The target is the CBS domain-containing protein YhcV from Anaeromyxobacter.

Target sequence: MTCDELMTRDVLSVRPLERVDAVARRMRDENLGFAPVCTDDGRPVGAVTDRDIALRVCAEDRRAGRTHVEEIMTRELLTCRAEDDVRSAEERMEGRRKHRILVLDREGRLAGVISLADLAAREDAARAMQTIRRVVERERRT

Starting minibinder: SKKRREKELKALRKFIKELRELIELVKEISPDKAEGGDKLNKQIDELQAEGITEMQPYKQIMVELVKVKYN

Here is the predicted structure of the unmutated complex.
């Protein structure tokens, strides 16, 4: 099974120069805690979470309406290609303690996202359990 | 066959045990998620009380646990 076959395609992304208050409102209205940050041509350059906003904007007493997403986004991205085997993506997520991986097309544009929940829903029950335990157990060690 | 059903039930019991262990681990790591974990434990109890022996309902609870923890 390839990443293309498993991924969620309708991913709401944001632009690097969007203001954090606008992004936070979209997250609230769409009930999302995560958004990839992409350039105009759809290439991911980062990601932002509601936790990033709480810690890097609110906790720093910064004005969300005057802060751009690129100022506080996570630039270290976990990616895979659409044609990659899902097992390869799974191994990367486990090793990096990430519960999401970005799927890129052949041009390096964002094609979709795979979450840990997506893996759990589509995999055999015993396999999904093994993967989830490894991810959760690694988090405890931090 | 009888042997196949025995293997399926054994796999199910193992999965349920692991699922309850995983719920407790999530509650330990993320105490703010403990109420969500307790609700999922109740769902497991209800399925067992109803005599449900299919894997899929229990697997779905695992999927919901991941959403509780990470969404």
């Amino acid at each position: 099974m390839t990443c293309d076959e498993l991924m969620t395609r309708d991913v709401l992304s944001v632009r690097p120069l969007e203001r954090v208050d606008a992004v936070a409102r979209r997250m609230r209205d769409e009930n999302l805690g995560f958004a990839p940050v992409c350039t105009d041509d759809g290439r991911p350059v980062g990601a932002v979470t509601d936790r990033d906003i709480a810690l890097r904007v609110c906790a720093e007493d910064r004005r969300a309406g005057r802060t751009h997403v690129e100022e506080i986004m996570t630039r270290e991205l976990l990616t895979c290609r659409a044609e990659d085997d899902v097992r390869s993506a799974e191994e990367r997520m486990e090793g990096r303690r990430k519960h999401r991986i970005l799927v890129l097309d052949r041009e390096g544009r964002l094609a979709g996202v795979i979450s840990l929940a997506d893996l759990a829903a589509r995999e055999d029950a015993a396999r999904a359990m093994q993967t989830i335990r490894r991810v959760v157990e690694r988090e405890r060690r931090t | 066959s009888k042997k196949r059903r025995e293997k399926e039930l054994k796999a199910l019991r193992k999965f349920i045990k692991e699922l309850r262990e995983l719920i407790e681990l999530v509650k330990e790591i993320s105490p703010d998620k403990a109420e969500g974990g307790d609700k999922l434990n109740k769902q497991i109890d209800e399925l067992q009380a109803e005599g449900i022996t299919e894997m899929q309902p229990y697997k779905q609870i695992m999927v919901e646990l991941v959403k509780v923890k990470y969404n």

All structures and outcomes here are computed predictions, not experimental measurements.

The binder's M62, on helix 3, lies against the target's A120, A128, M129 and I132, so what does M62L do? Predicted binding is about unchanged, and the starting design remains the running best. Leucine keeps all these contacts except A120, which suggests that another hydrophobic side chain of similar size can serve.

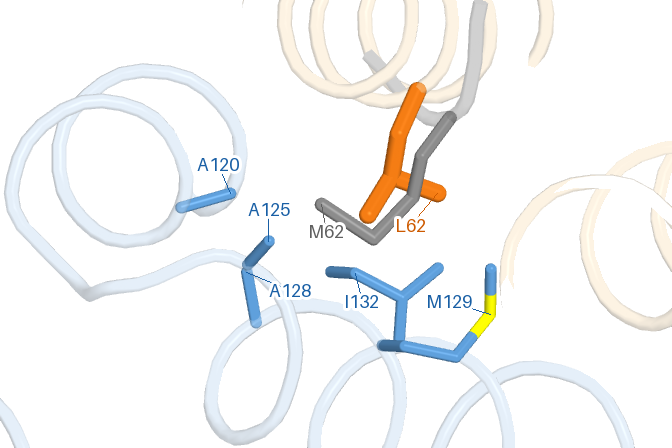
M62L, with the old side chain gray, the new one orange and target residues including A120, M129 and I132 blue. Here and below, any dashes link polar atoms that lie close in one sampled model; some don't hold up in repeat predictions, and the text doesn't count them.

On binder helix 1, E28 forms a salt bridge with target R140. What happens when E28D shortens it? Predicted binding holds level. Aspartate makes no lasting contact with the target, so this bridge seems dispensable.

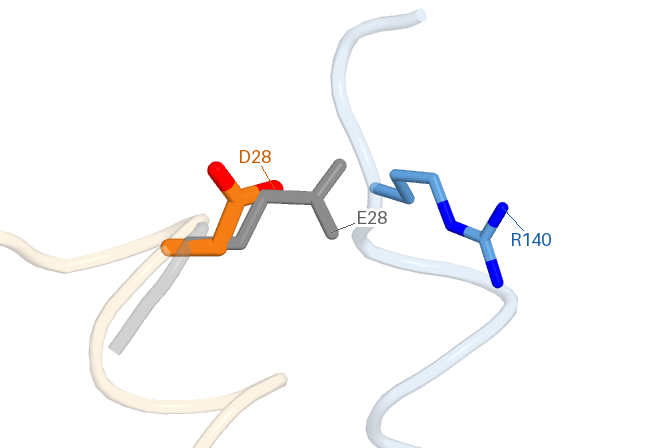
E28D beside target R140.

The binder's Y70, on helix 3, rests on target H99, L116 and V136 and hydrogen-bonds to E139. What if Y70F removes its hydroxyl? There is no clear predicted gain or loss. The bond to E139 goes, but phenylalanine keeps the other contacts, adds target V135 and bonds to R100 through its own backbone. The hydroxyl appears optional.

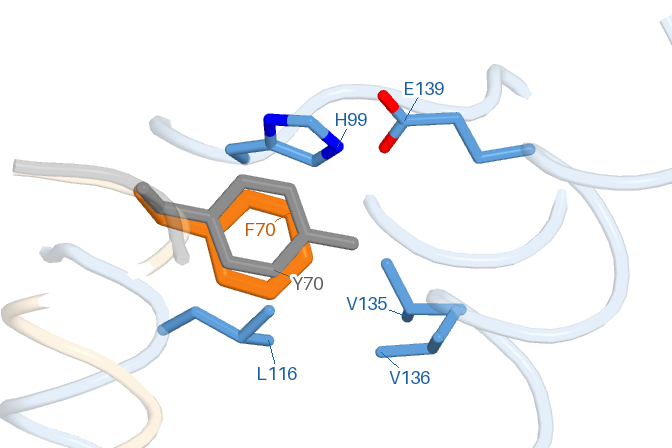
Y70F with target H99, L116, V135, V136 and E139.

What about M62P, which places proline where the binder meets target A120, A128, M129 and I132? The calculation strongly disfavors it. No reliable bound arrangement emerges, so new contacts cannot be read. Proline lacks the backbone hydrogen that a helix uses for bonding, and it probably distorts helix 3 while giving up methionine's reach.

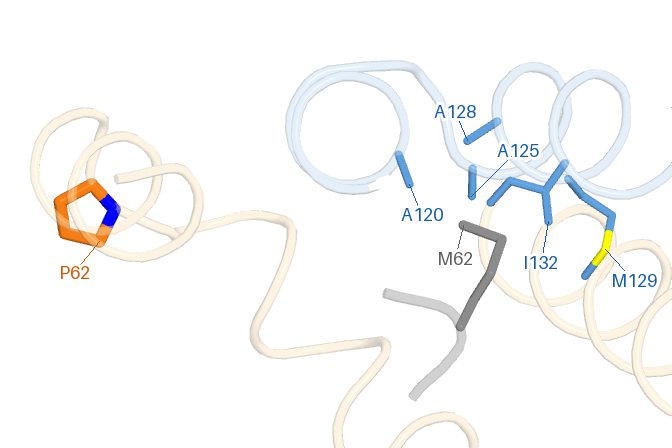
M62P laid onto the earlier design's pose, with target A120, A128, M129 and I132.

E18, on binder helix 1, touches target M129 and pairs with the charge of R133. How does the uncharged E18L fare? Predicted binding is essentially unchanged. Leucine lies against both residues, perhaps replacing the salt bridge with nonpolar contact.

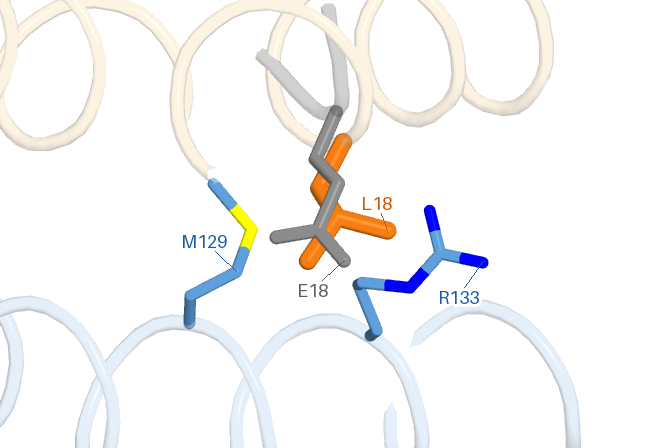
E18L with target M129 and R133.

K59, on binder helix 3, hydrogen-bonds to the target backbone at A121 and E123 and touches A121 and A125. What comes of K59R? It is predicted to boost binding and becomes the running best. Arginine keeps both bonds and the A125 contact, and adds a bond to the backbone of A120. Its broad guanidinium group probably suits the carbonyls exposed where the target helix ends.

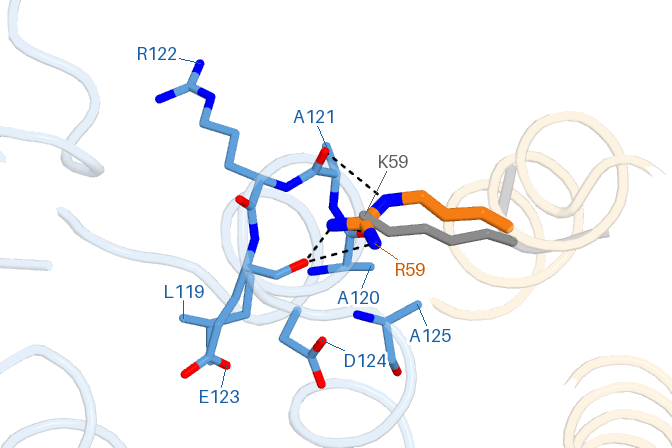
K59R beside the target stretch from L119 to A125.

With R59 in place, how does M62L fare against the same target patch of A120, A128, M129 and I132? Predicted binding is again about unchanged, and methionine stays. This time leucine gives up A128 but still meets M129 and I132, which appears sufficient.

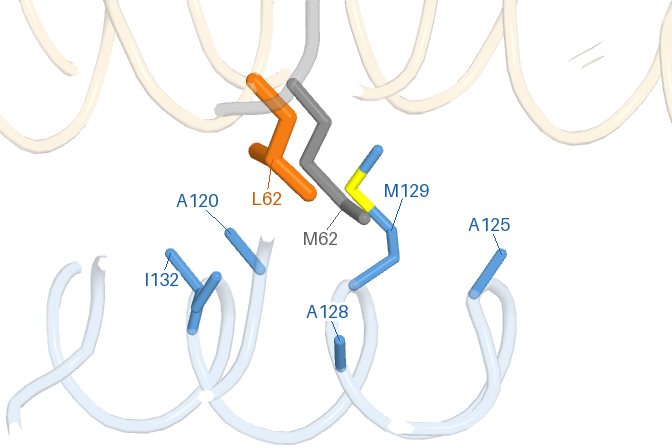
M62L with target A120, A125, A128, M129 and I132.

What does proline do on helix 1, where E18P replaces the binder's partner for target M129 and R133? The calculation has no real preference. Proline touches M129, and its backbone hydrogen-bonds to R133. The contacts do not explain why this helix tolerates it.

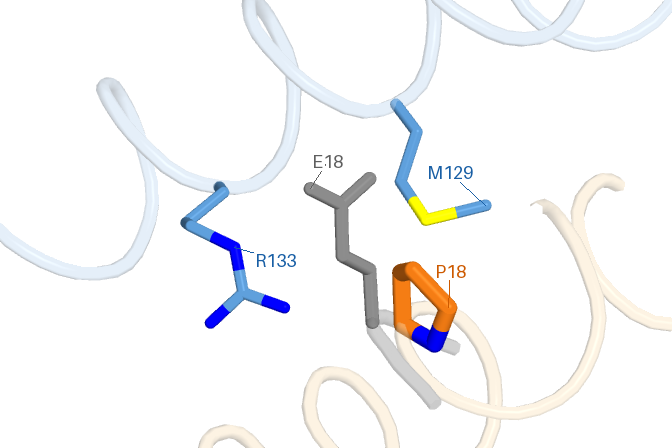
E18P beside target M129 and R133.

V63, on binder helix 3, sits against target A120 and A121. What follows when V63F puts a ring there? Predicted binding is weaker, so valine stays. Phenylalanine also reaches target A117, while binder L22 loses its contact with target I132. The ring may shift the fit, though the cause is uncertain.

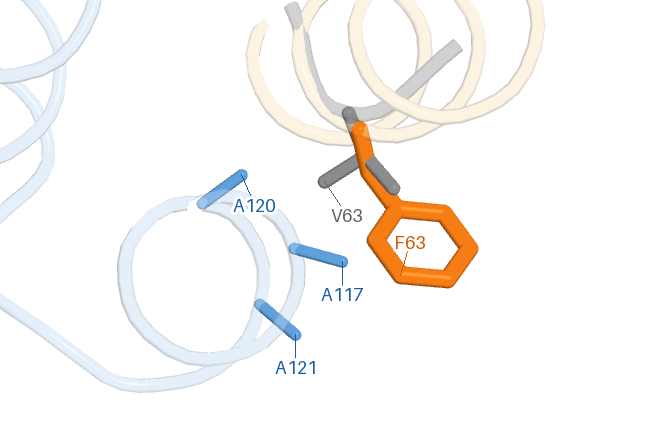
V63F with target A117, A120 and A121.

I29, on binder helix 1, leans on target V136 and R140. How does the polar substitution I29Q compare? Predicted binding stays much the same. Glutamine loses R140 but touches V136 and hydrogen-bonds to its backbone, possibly an even trade.

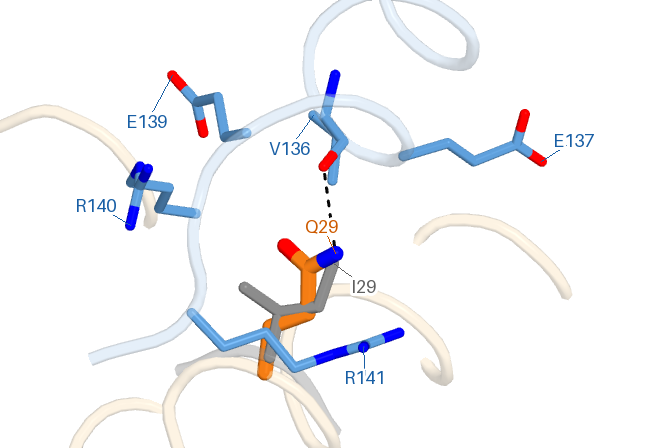
I29Q with target V136, E139 and R140.

What if E18Y brings an aromatic ring to the binder position facing target M129 and R133? This round also leaves predicted binding about unchanged. Tyrosine keeps only M129. With leucine, proline and tyrosine all tolerated, position 18 seems to ask little of its side chain.

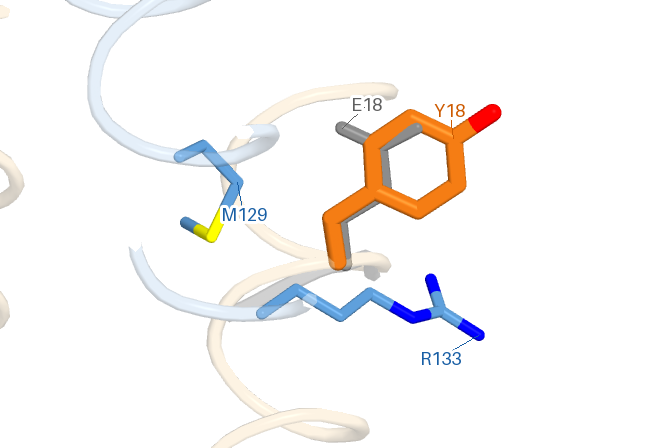
E18Y next to target M129 and R133.

Binder Y70 now touches target H99, L116, V136 and E139, with a hydrogen bond to E139. What does Y70Q do? It is predicted to diminish binding and is not kept. Glutamine only grazes target H99, R100, S115 and L116. Since phenylalanine is tolerated, the ring's broad surface is probably what counts.

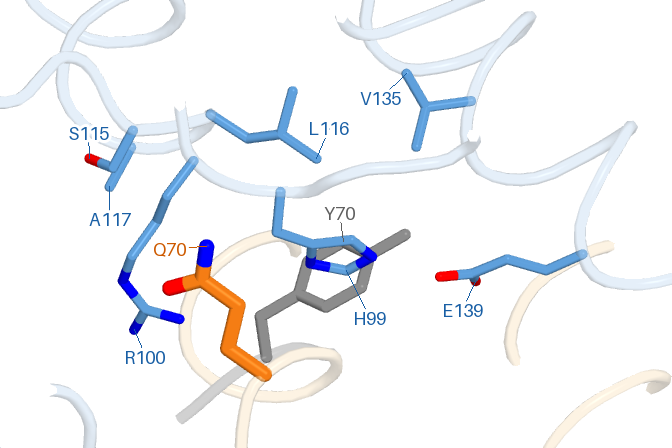
Y70Q with target H99, R100, S115, L116 and E139.

L22, on binder helix 1, nestles among target M129, I132 and R133. What is the effect of L22Y? The result is a large predicted loss, and leucine stays. Tyrosine retains these neighbors and adds V136, so the contacts alone do not explain it. A bulky ring with a polar tip may fit poorly in this largely hydrophobic spot.

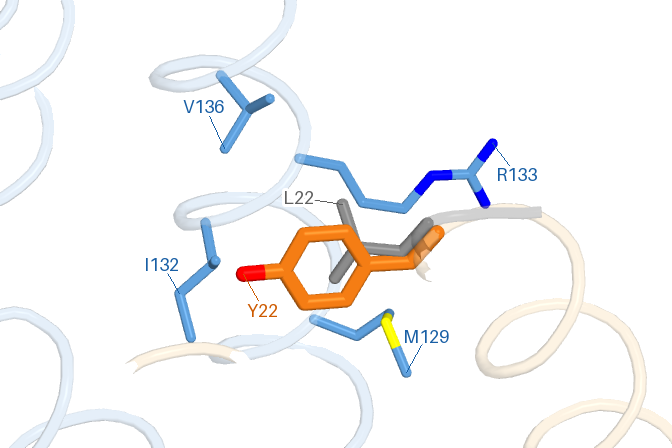
L22Y with target M129, I132, R133 and V136.

Binder I29 still meets target V136 and R140, so what happens when I29V trims it? Predicted binding is nearly unchanged, and the running best stands. Valine reaches both residues, suggesting that isoleucine's extra carbon adds little.

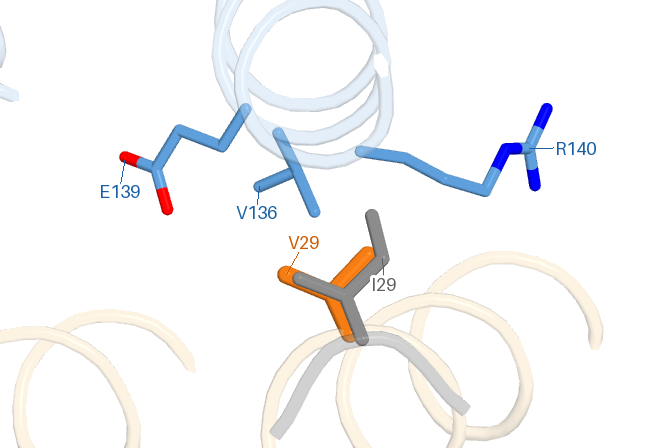
I29V beside target V136, E139 and R140.

What does V63Y do where the binder's valine faces target A120 and A121? The calculation favors it, and it joins K59R in the running best. Tyrosine covers target A117, A120 and A121, just as the disfavored phenylalanine does, so these contacts cannot explain the difference. The hydroxyl might suit a partly exposed ring, but no hydrogen bond to the target appears.

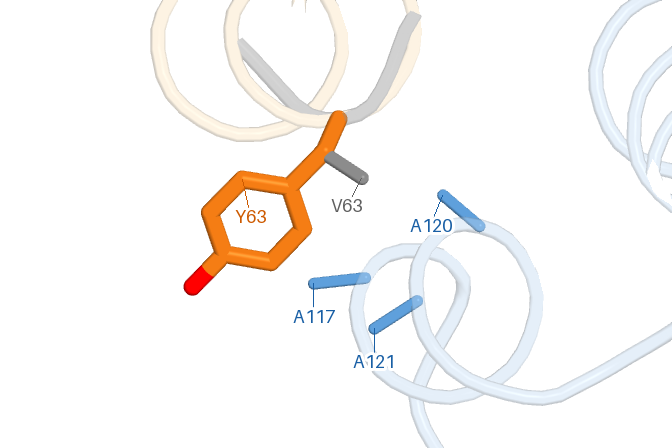
V63Y with target A117, A120 and A121.

V66, on binder helix 3, contacts target L116, A117 and I132. How does V66A fare? Predicted binding is much weaker, and valine stays. Alanine keeps L116 and A117 but falls short of I132, and binder Y63 loses target A120. Valine probably fills a hydrophobic space, and new contacts along helix 1 do not appear to compensate.

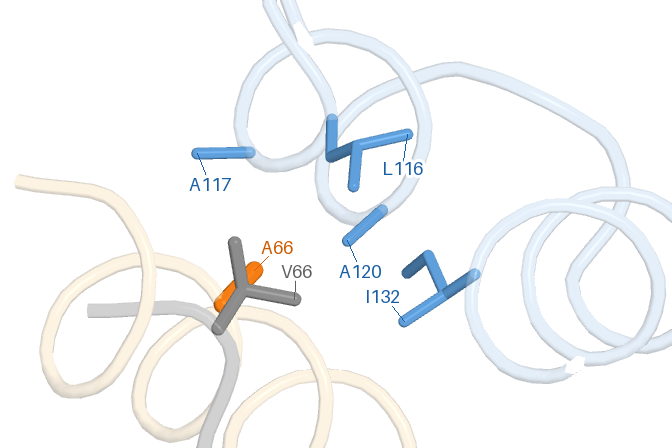
V66A with target L116, A117, A120 and I132.

In the running best, binder R59 bonds to the target backbone at A120 and E123 and lies against A125. What follows from R59A? Predicted binding is greatly reduced, so arginine stays. Alanine merely brushes A125, and binder E28 and M62 lose target R140 and A120, respectively. The missing bonds to the backbone are the likeliest cause.

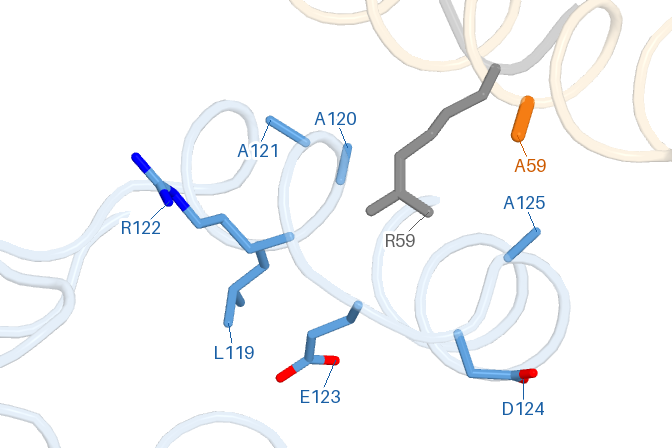
R59A beside the target stretch from L119 to A125.

The best design overall carries K59R/V63Y. Its predicted binding is much stronger than that of the starting design, and its interface is modelled with confidence.

Final sequence: SKKRREKELKALRKFIKELRELIELVKEISPDKAEGGDKLNKQIDELQAEGITEMQPYRQIMYELVKVKYN

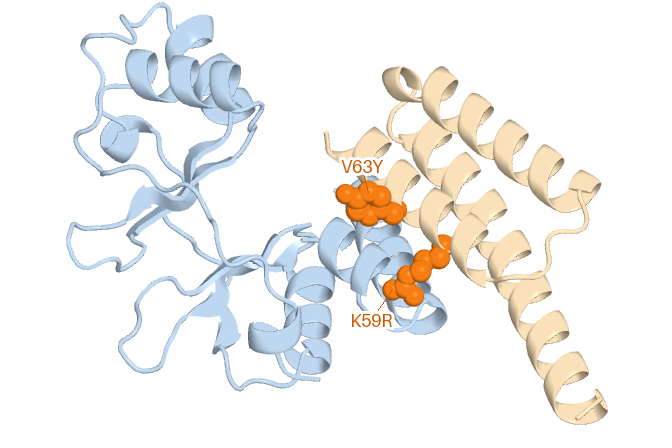
The final complex, with the target pale blue, the binder pale orange and the K59R/V63Y side chains as orange spheres.

So what does this target want from a binder? The predictions favor aliphatic side chains around target I132: leucine at binder position 22, methionine or leucine at 62, and valine at 66. Beside that core, they favor arginine at 59 to bond with the target backbone, tyrosine at 63 over target A117, A120 and A121, and an aromatic ring at 70 against target H99 and L116. Binder positions 18, 28 and 29 accept the substitutions tried without clear benefit. The predictions argue against proline at 62, tyrosine at 22, phenylalanine at 63, glutamine at 70, and shrinking either 59 or 66 to alanine.